Editing a minibinder against a halobacterial metal-sulfur cluster assembly factor

A glutamate, set between a proline and a leucine in an acidic loop, was the most distinctive residue of this site, which also included aromatic and aliphatic side chains. The target was a metal-sulfur cluster assembly factor from Halobacteria, and the binder was an 80-residue, three-helix design.

Target sequence: MSSTSGPDDPATQIAAAGPVEKAVWEALRTVEDPELPVSIVDLGLVYDVSAEDGEVTIDITLTYSGCPARDLIVMDVEKAVQAVPEVKTIDTNIVHSPPWSFERVTDRGRRHLNQHGLAVPGDEAAHEPDCH

Starting binder: SAAELRRAARAAVRHARLFIEFFRRRGDRRREARYRRILRFVERHRDDPNLSPADAAELRDITRFFAIIGEAAPRPARLR

Co-folded model of the target and the binder:
């Protein structure tokens, strides 16, 4: 494994990704966290996506690592990714290092939390952050 | 420490109840049920003198989760 720092943000990884990996990232965007109503991509839970010859490996973390949440998110991930035509096998790994933190939530994820009426951590007192 | 975990678990109970009510009001039955399950786990185990290492780890993860998203907890429309 790399000796570099933690995983890059999704946009950076997608920019460098091949076509199958990009399609997998798009499929993962449809998967919502079971505790928070935001895509696992926008919550920063997807740490890595790699694909080789139709063999896809996905490293994800959890905002909360309870057993029922783990099963649900893995099932949803595999269902979404199996729909990508080039995918033959999926290996979904739950990783715990680095631990998830709010800093990994994308700007879009923060706006989605706010749109649902949830306070955005670190964005003091903003309960309706955007004008529209 | 056990005392720190108990204190954090008490905060987790408060936050779980806020999220239960938040998702109940919005009709999000699945997330409401998820937080009810979390609440039940915390209430069952926070005072357990024979907490298994696995249950202690899960309780600690739950308290860490709520410590991270505690400021994301649903805010009531201005209380007065």
């Amino acid at each position: 494994m790399s000796s570099t720092s933690g995983p890059d943000d999704p946009a950076t990884q997608i920019a460098a990704a091949g076509p199958v990996e990009k399609a997998v990232w798009e499929a993962l965007r449809t998967v919502e966290d079971p505790e928070l109503p935001v895509s696992i991509v926008d919550l920063g839970l997807v740490y890595d996506v790699s694909a080789e010859d139709g063999e896809v490996t996905i490293d994800i973390t959890l905002t909360y690592s309870g057993c029922p949440a783990r099963d649900l998110i893995v099932m949803d991930v595999e269902k979404a990714v199996q729909a990508v035509p080039e995918v033959k096998t999926i290996d979904t790994n739950i990783v715990h290092s680095p631990p998830w933190s709010f800093e990994r939530v994308t700007d879009r994820g923060r706006r989605h939390l706010n749109q649902h009426g949830l306070a955005v951590p670190g964005d003091e007192a903003a309960h309706e952050p955007d004008c529209h | 420490s056990a005392a720190e975990l108990r204190r954090a678990a008490r905060a987790a109970v408060r936050h779980a109840r806020l999220f239960i009510e938040f998702f109940r009001r919005r009709g999000d039955r699945r997330r409401e049920a998820r937080y009810r399950r979390i609440l039940r786990f915390v209430e069952r185990h926070r005072d357990d003198p024979n907490l298994s290492p696995a249950d202690a780890a899960e309780l600690r993860d739950i308290t860490r989760f709520f410590a991270i998203i505690g400021e994301a907890a649903p805010r009531p429309a201005r209380l007065r």

All structures and binding outcomes here were predictions, with no measurements behind them. Each step edited the parent sequence, meaning the best binder up to that point, and was compared with it.

Step 1. Ile62→Val shortened a helix 3 residue that rested against target Tyr64. What happened to predicted binding was that it stayed put, and the parent sequence was kept. Valine still reached Tyr64, so the extra carbon seemed dispensable.

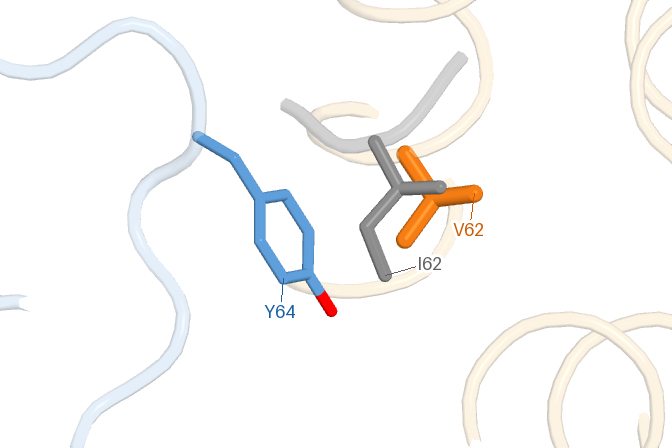
Ile62→Val beside target Tyr64, with the old side chain in gray, the new one in orange and target residues in blue. Throughout, dashed lines are the polar contacts of just the one model drawn; only those that persist from model to model count as bonds in the text.

Step 2. Arg64→Lys changed a helix 3 residue that only grazed target Pro99. For this binder, the edit was computed to be binding-neutral and was not kept. Lysine made no lasting contact, and there had probably been little to lose.

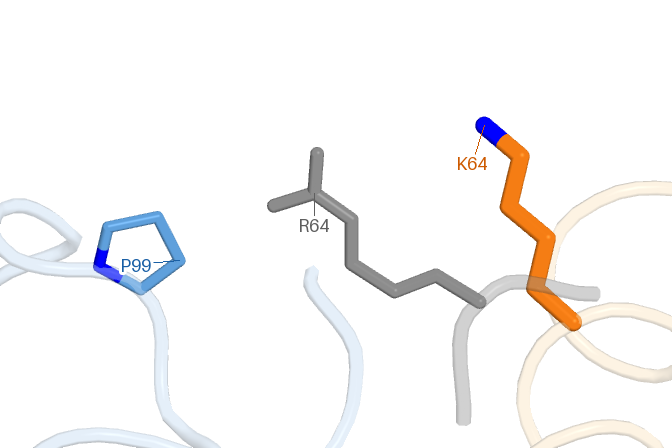
Arg64→Lys near target Pro99.

Step 3. Phe22→Tyr + Arg64→Glu altered a helix 1 ring lying against target His116, Gly117 and Leu118, plus the arginine near target Pro99. In summary, the pair was a predicted setback. Tyrosine traded that packing for a hydrogen bond to the His116 backbone, and glutamate found no partner. Lost nonpolar contact may have mattered, though this step did not separate the edits.

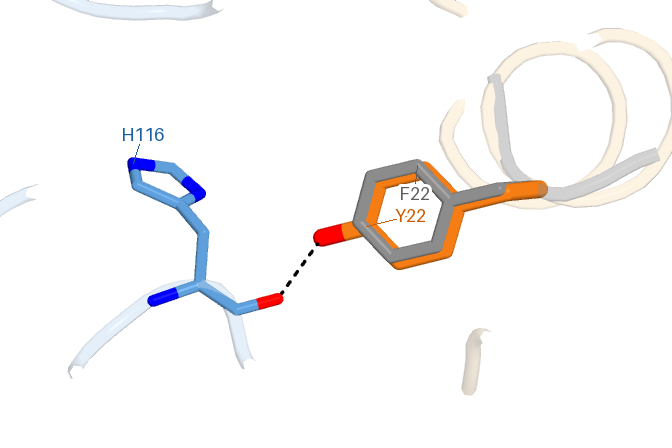
Phe22→Tyr beside target His116, with the old binder overlaid on the new pose.

Step 4. Asp61→Glu + Arg75→Ile replaced a helix 3 residue hydrogen-bonded to target Ser65 and a loop residue touching target Ala119. When assessed, the binder was predicted to underperform the parent sequence. Glutamate lay against target Tyr64 instead, and isoleucine held no contact. Either loss could have been responsible.

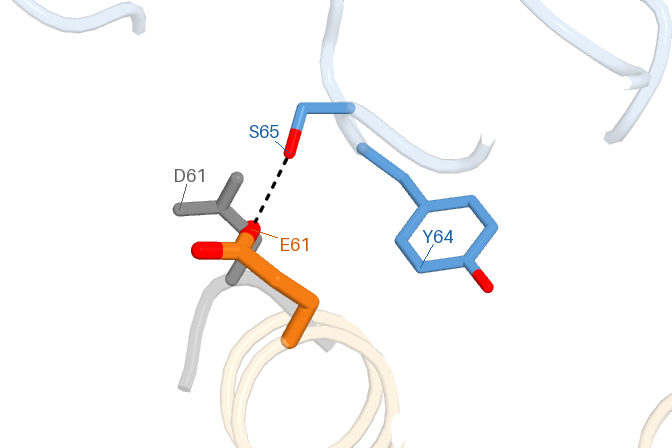
Asp61→Glu with target Tyr64 and Ser65.

Step 5. Arg26→Ile + Arg34→Trp replaced a helix 1 arginine hydrogen-bonded to target His116 and a helix 2 arginine salt-bridged to target Glu35. Carrying both, the binder was impaired in modelled binding. Its placement was too uncertain to read contacts from, so blaming the missing polar interactions remained a guess.

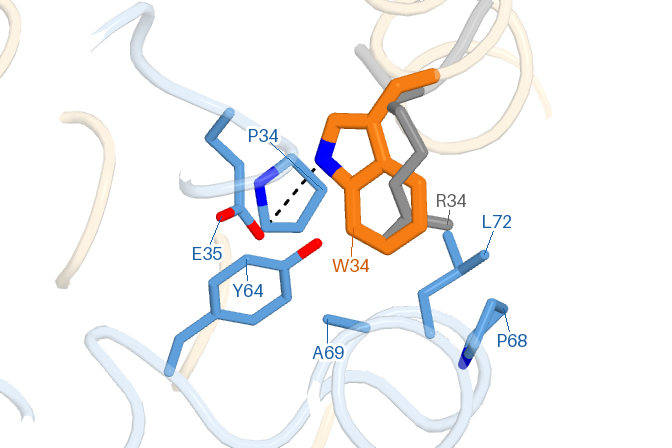
Arg34→Trp with target residues including Pro34, Glu35 and Tyr64.

Step 6. Glu71→Arg + Ala72→Met changed helix 3 neighbours that both touched target Pro121, with the alanine also making a backbone hydrogen bond to target Ala119. Predicted binding went up sharply, and this became the parent sequence. Arginine met target Phe102 and Pro121, while methionine reached target Leu36, Phe102, Leu113 and Ala119. Filling that hydrophobic pocket was a plausible cause, but neither edit was tried alone.

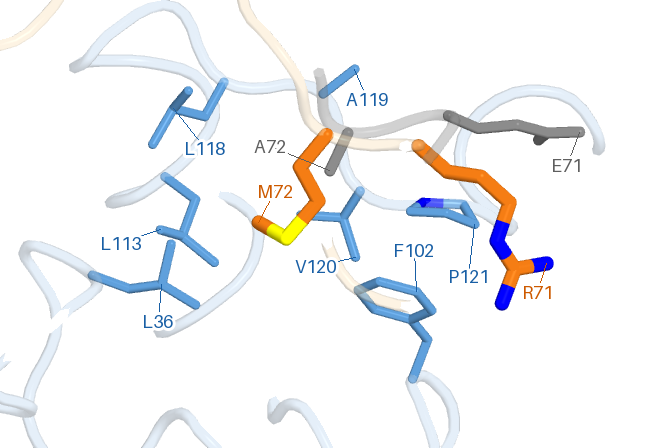
Glu71→Arg + Ala72→Met among target Leu36, Phe102, Leu113, Ala119 and Pro121.

Step 7. Phe23→Trp + Arg31→Lys altered a helix 1 ring on target Pro37 and a helix 2 arginine that paired with target Glu32 and hydrogen-bonded to the target backbone at Asp33, Pro34 and Leu36. For this binder, the pair greatly hindered predicted binding. Tryptophan still touched Pro37, and lysine kept the salt bridge but lost the bonds to Pro34 and Leu36. An amine probably could not span the loop as a guanidinium did, although the bulkier ring may have contributed.

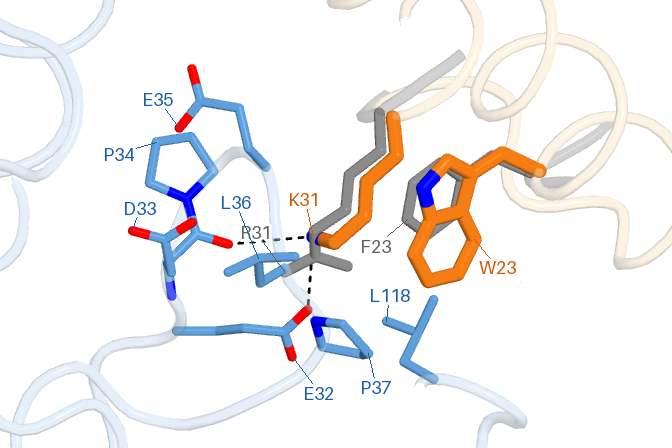
Phe23→Trp + Arg31→Lys along the target loop from Glu32 to Pro37.

Step 8. Phe22→Pro + Asp61→Leu replaced the ring on target His116 and Leu118, and an aspartate now only brushing target Tyr64 and Gly66. The computed verdict was a large setback. Proline hardly reached His116, while leucine settled against Gly66. Besides removing aromatic packing, proline likely strained helix 1.

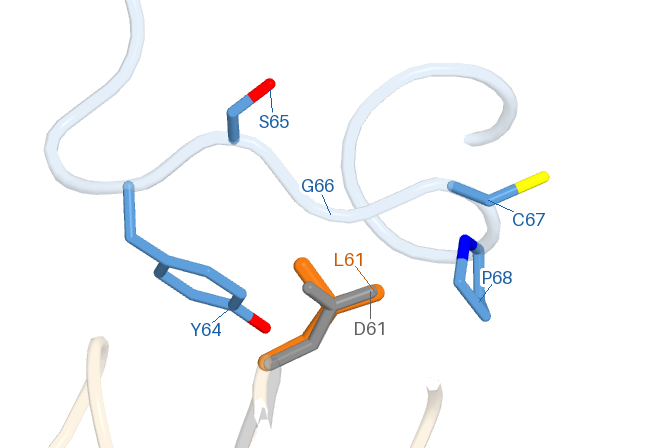
Asp61→Leu near target Tyr64, Ser65 and Gly66, with the old binder overlaid on the new pose.

Step 9. Ile38→Lys changed a helix 2 residue that had no persistent target contact in the parent sequence. On assessment, the binder was predicted to outperform that parent, and it took its place. Lysine lay along target Glu35 and formed a salt bridge with it, apparently turning an idle position into a complement to the acidic loop.

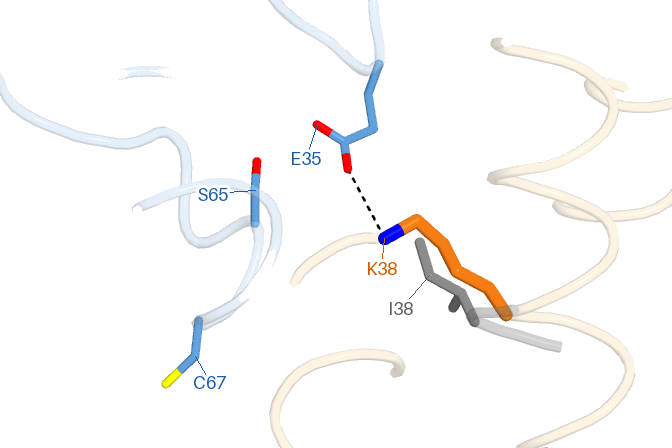
Ile38→Lys with target Glu35, Ser65 and Cys67.

Step 10. Phe65→Glu + Ile69→Lys put charges on helix 3, where phenylalanine had touched target Glu35 and Tyr64, and isoleucine target Leu36. With these edits, the binder was severely impaired in predicted binding. Lysine paired with Glu35 and glutamate hydrogen-bonded to Tyr64, but the new acid also sat close to Glu35. Repulsion and the cost of burying charges probably outweighed the new bonds.

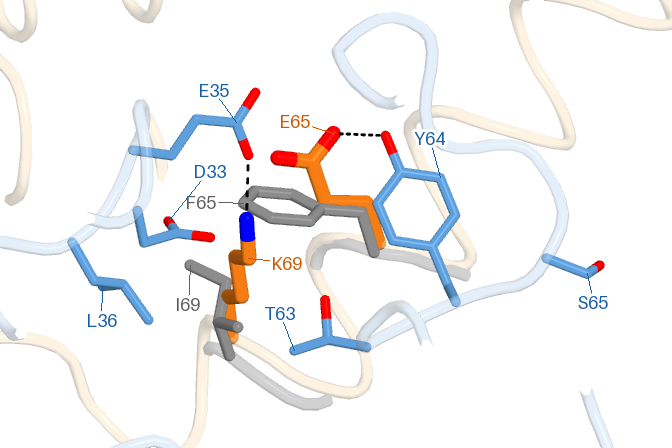
Phe65→Glu + Ile69→Lys near target Glu35, Leu36 and Tyr64.

Step 11. Lys38→Arg + Asp61→Thr changed the lysine paired with target Glu35 and the aspartate skimming target Tyr64 and Gly66. What happened to modelled binding was that it went down. Arginine kept the salt bridge without lysine's packing, and threonine leaned on Tyr64. A poorer fit at either position could have explained it.

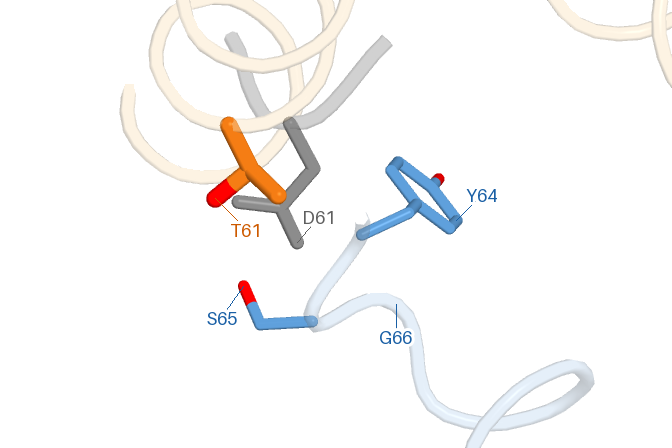
Asp61→Thr beside target Tyr64, Ser65 and Gly66.

Step 12. Arg71→Ile replaced the side chain lying on target Phe102 and Pro121. For this binder, the edit was predicted to be binding-neutral, and arginine stayed. Isoleucine held both contacts, suggesting that packing mattered here more than positive charge.

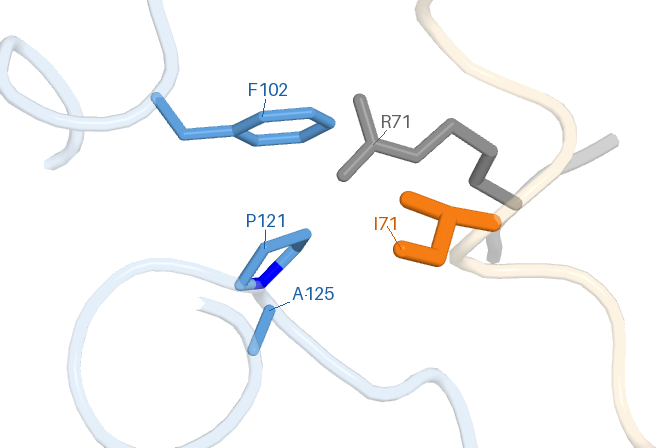
Arg71→Ile with target Phe102, Pro121 and Ala125.

Step 13. Tyr35→Asp + Ile68→Glu replaced a helix 2 tyrosine that rested on target Glu35 and hydrogen-bonded to its backbone, and a helix 3 isoleucine against target Trp100 and Phe102. In sum, this was a major predicted setback. Aspartate put a like charge beside Glu35, and glutamate scarcely met Phe102. Both acids looked mismatched, one facing an acid and the other aromatic rings.

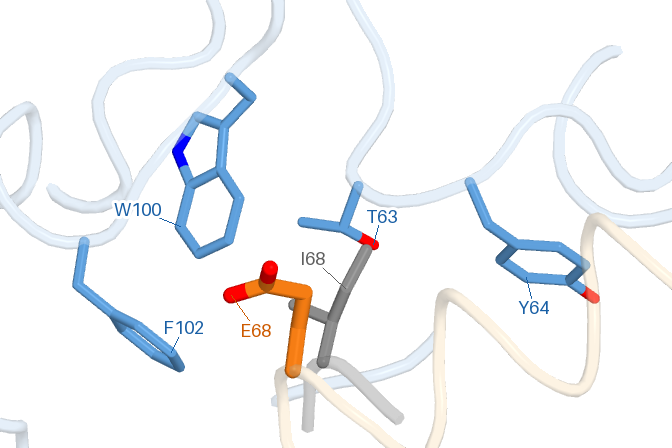
Ile68→Glu with target Thr63, Tyr64, Trp100 and Phe102.

Step 14. Arg64→Glu, this time alone, reversed the charge of a residue now resting on target Tyr64. Once assessed, the binder was expected to perform like the parent sequence, which was retained. Glutamate made no stable contact. This tolerance pointed to Phe22→Tyr as the likelier problem in step 3, although the parent sequence had since changed.

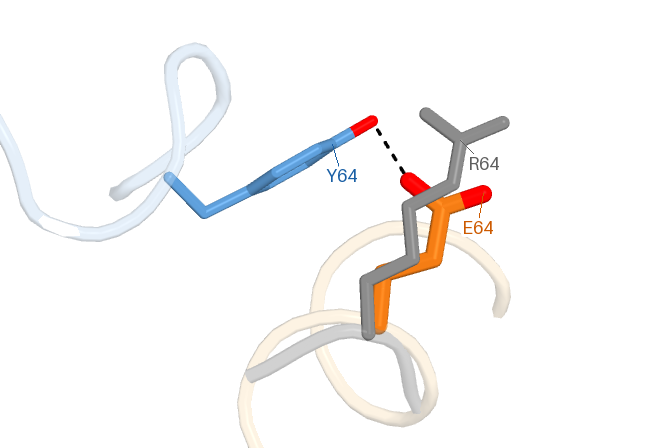
Arg64→Glu beside target Tyr64.

Step 15. Arg26→Leu replaced the arginine that lay on target His116 and hydrogen-bonded to its backbone. Carrying it, the binder was unchanged in predicted binding, and the edit was left behind. Leucine only brushed His116, while binder Phe19 gained contact with target Leu118. The hydrogen bond seemed expendable, which cast some suspicion on Arg34→Trp in step 5.

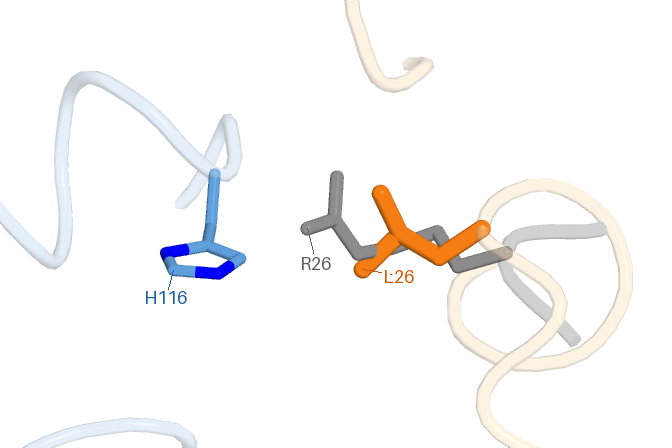
Arg26→Leu beside target His116.

Step 16. Arg31→Gln changed the arginine engaging the target loop from Glu32 to Pro37. Computed binding went down steeply. Glutamine kept only a bond to the target Pro34 backbone and contact with target Glu35. Together with step 7, this suggested that the loop needed both arginine's charge and its spread of hydrogen-bond donors.

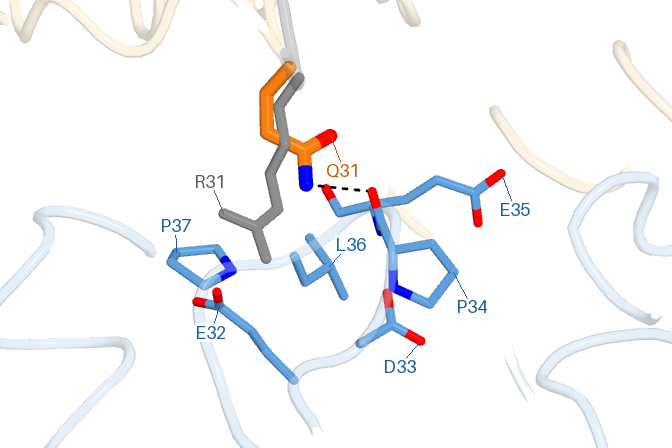
Arg31→Gln against the target loop from Glu32 to Pro37.

Step 17. Ile68→Tyr + Met72→Leu changed the isoleucine on target Trp100 and Phe102 and the methionine in the hydrophobic pocket. For this binder, the pair strongly hindered modelled binding. Tyrosine touched only Trp100, while leucine met target Leu36, Phe102 and Val120 but missed Leu113 and Ala119. Shape probably mattered as well as hydrophobicity, though either edit could have been at fault.

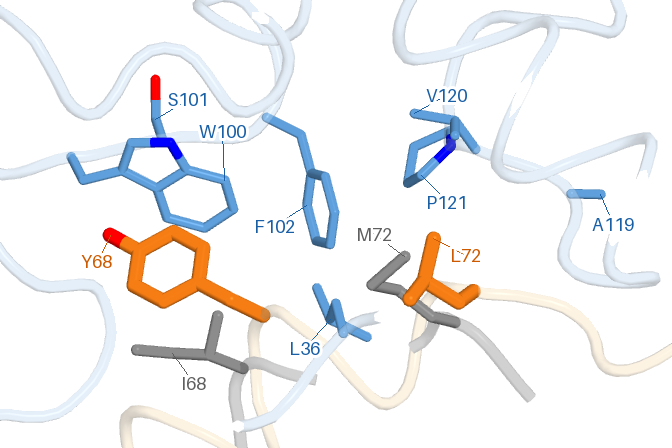
Ile68→Tyr + Met72→Leu among target Leu36, Trp100, Phe102 and Val120.

Step 18. Tyr35→Phe + Arg64→Pro altered the tyrosine bonded to the target Glu35 backbone and the arginine on target Tyr64. The predicted result was a large setback. Phenylalanine kept the packing without the hydrogen bond, and proline had no lasting contact. Since binder position 64 had tolerated lysine and glutamate, the likely causes were the missing hydroxyl, proline disrupting helix 3, or both.

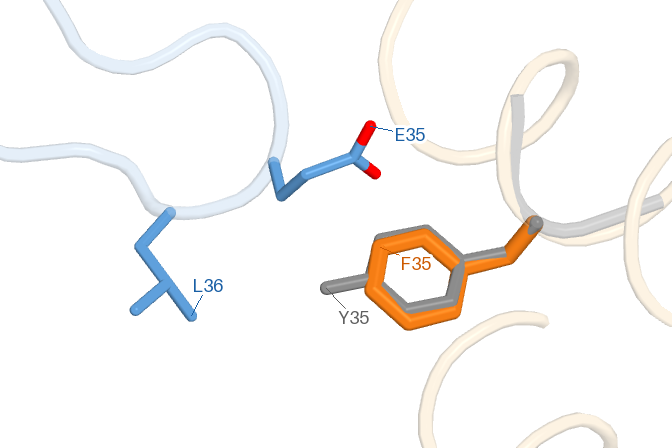
Tyr35→Phe with target Glu35 and Leu36.

Step 19. Ala73→Ile enlarged a loop residue just past helix 3 that had no regular target contact. On assessment, the binder was predicted to match the parent sequence, so alanine stayed. Isoleucine merely grazed target Leu118 while binder Pro74 lost its contact there, probably leaving little net change.

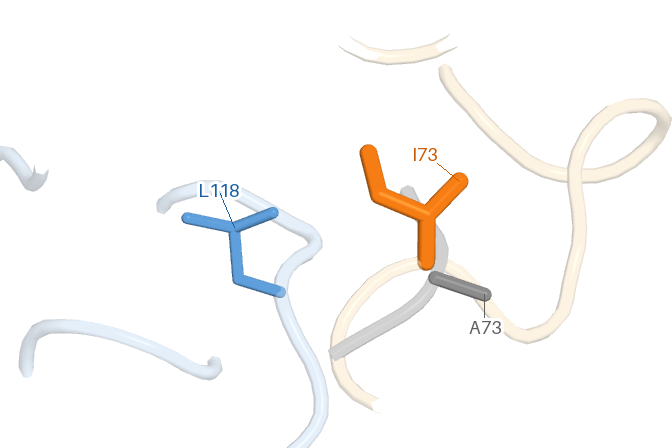
Ala73→Ile near target Leu118.

The best design came from step 9 and carried Ile38→Lys + Glu71→Arg + Ala72→Met. It was predicted to bind far better than the starting binder, with a confidently modelled interface.

Final binder: SAAELRRAARAAVRHARLFIEFFRRRGDRRREARYRRKLRFVERHRDDPNLSPADAAELRDITRFFAIIGRMAPRPARLR

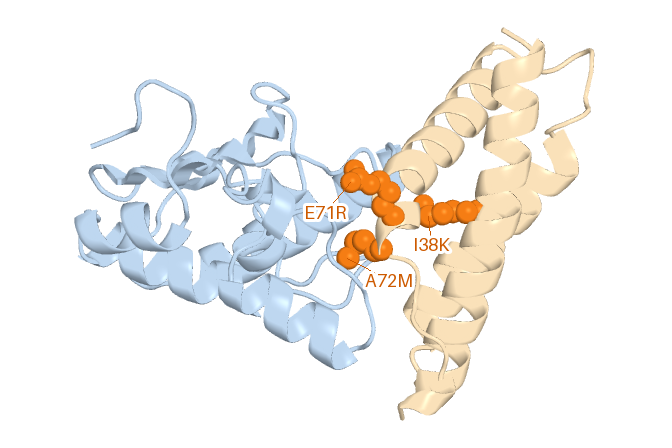
The final complex, with the target in pale blue, the binder in pale orange and the changed side chains as orange spheres.

Against the target's acidic loop, the predictions favored positive charge and hydrogen-bond donors. Binder Arg31 had the clearest support, pairing with target Glu32 and bonding to the loop backbone, while binder Arg34, Tyr35 and Lys38 surrounded target Glu35. Elsewhere they favored well-fitted nonpolar side chains: binder Met72 in the pocket of target Leu36, Phe102, Leu113 and Ala119, phenylalanines at binder positions 22, 23 and 65, isoleucines at 68 and 69, and a side chain able to pack at 71. Most of that evidence came from paired edits.

Binder positions 26, 62, 64 and 73 tolerated the single edits tried. The predictions argued against acids beside target Glu35 or its aromatic patch at Trp100 and Phe102, prolines within the binder's helices, and giving up binder Arg31.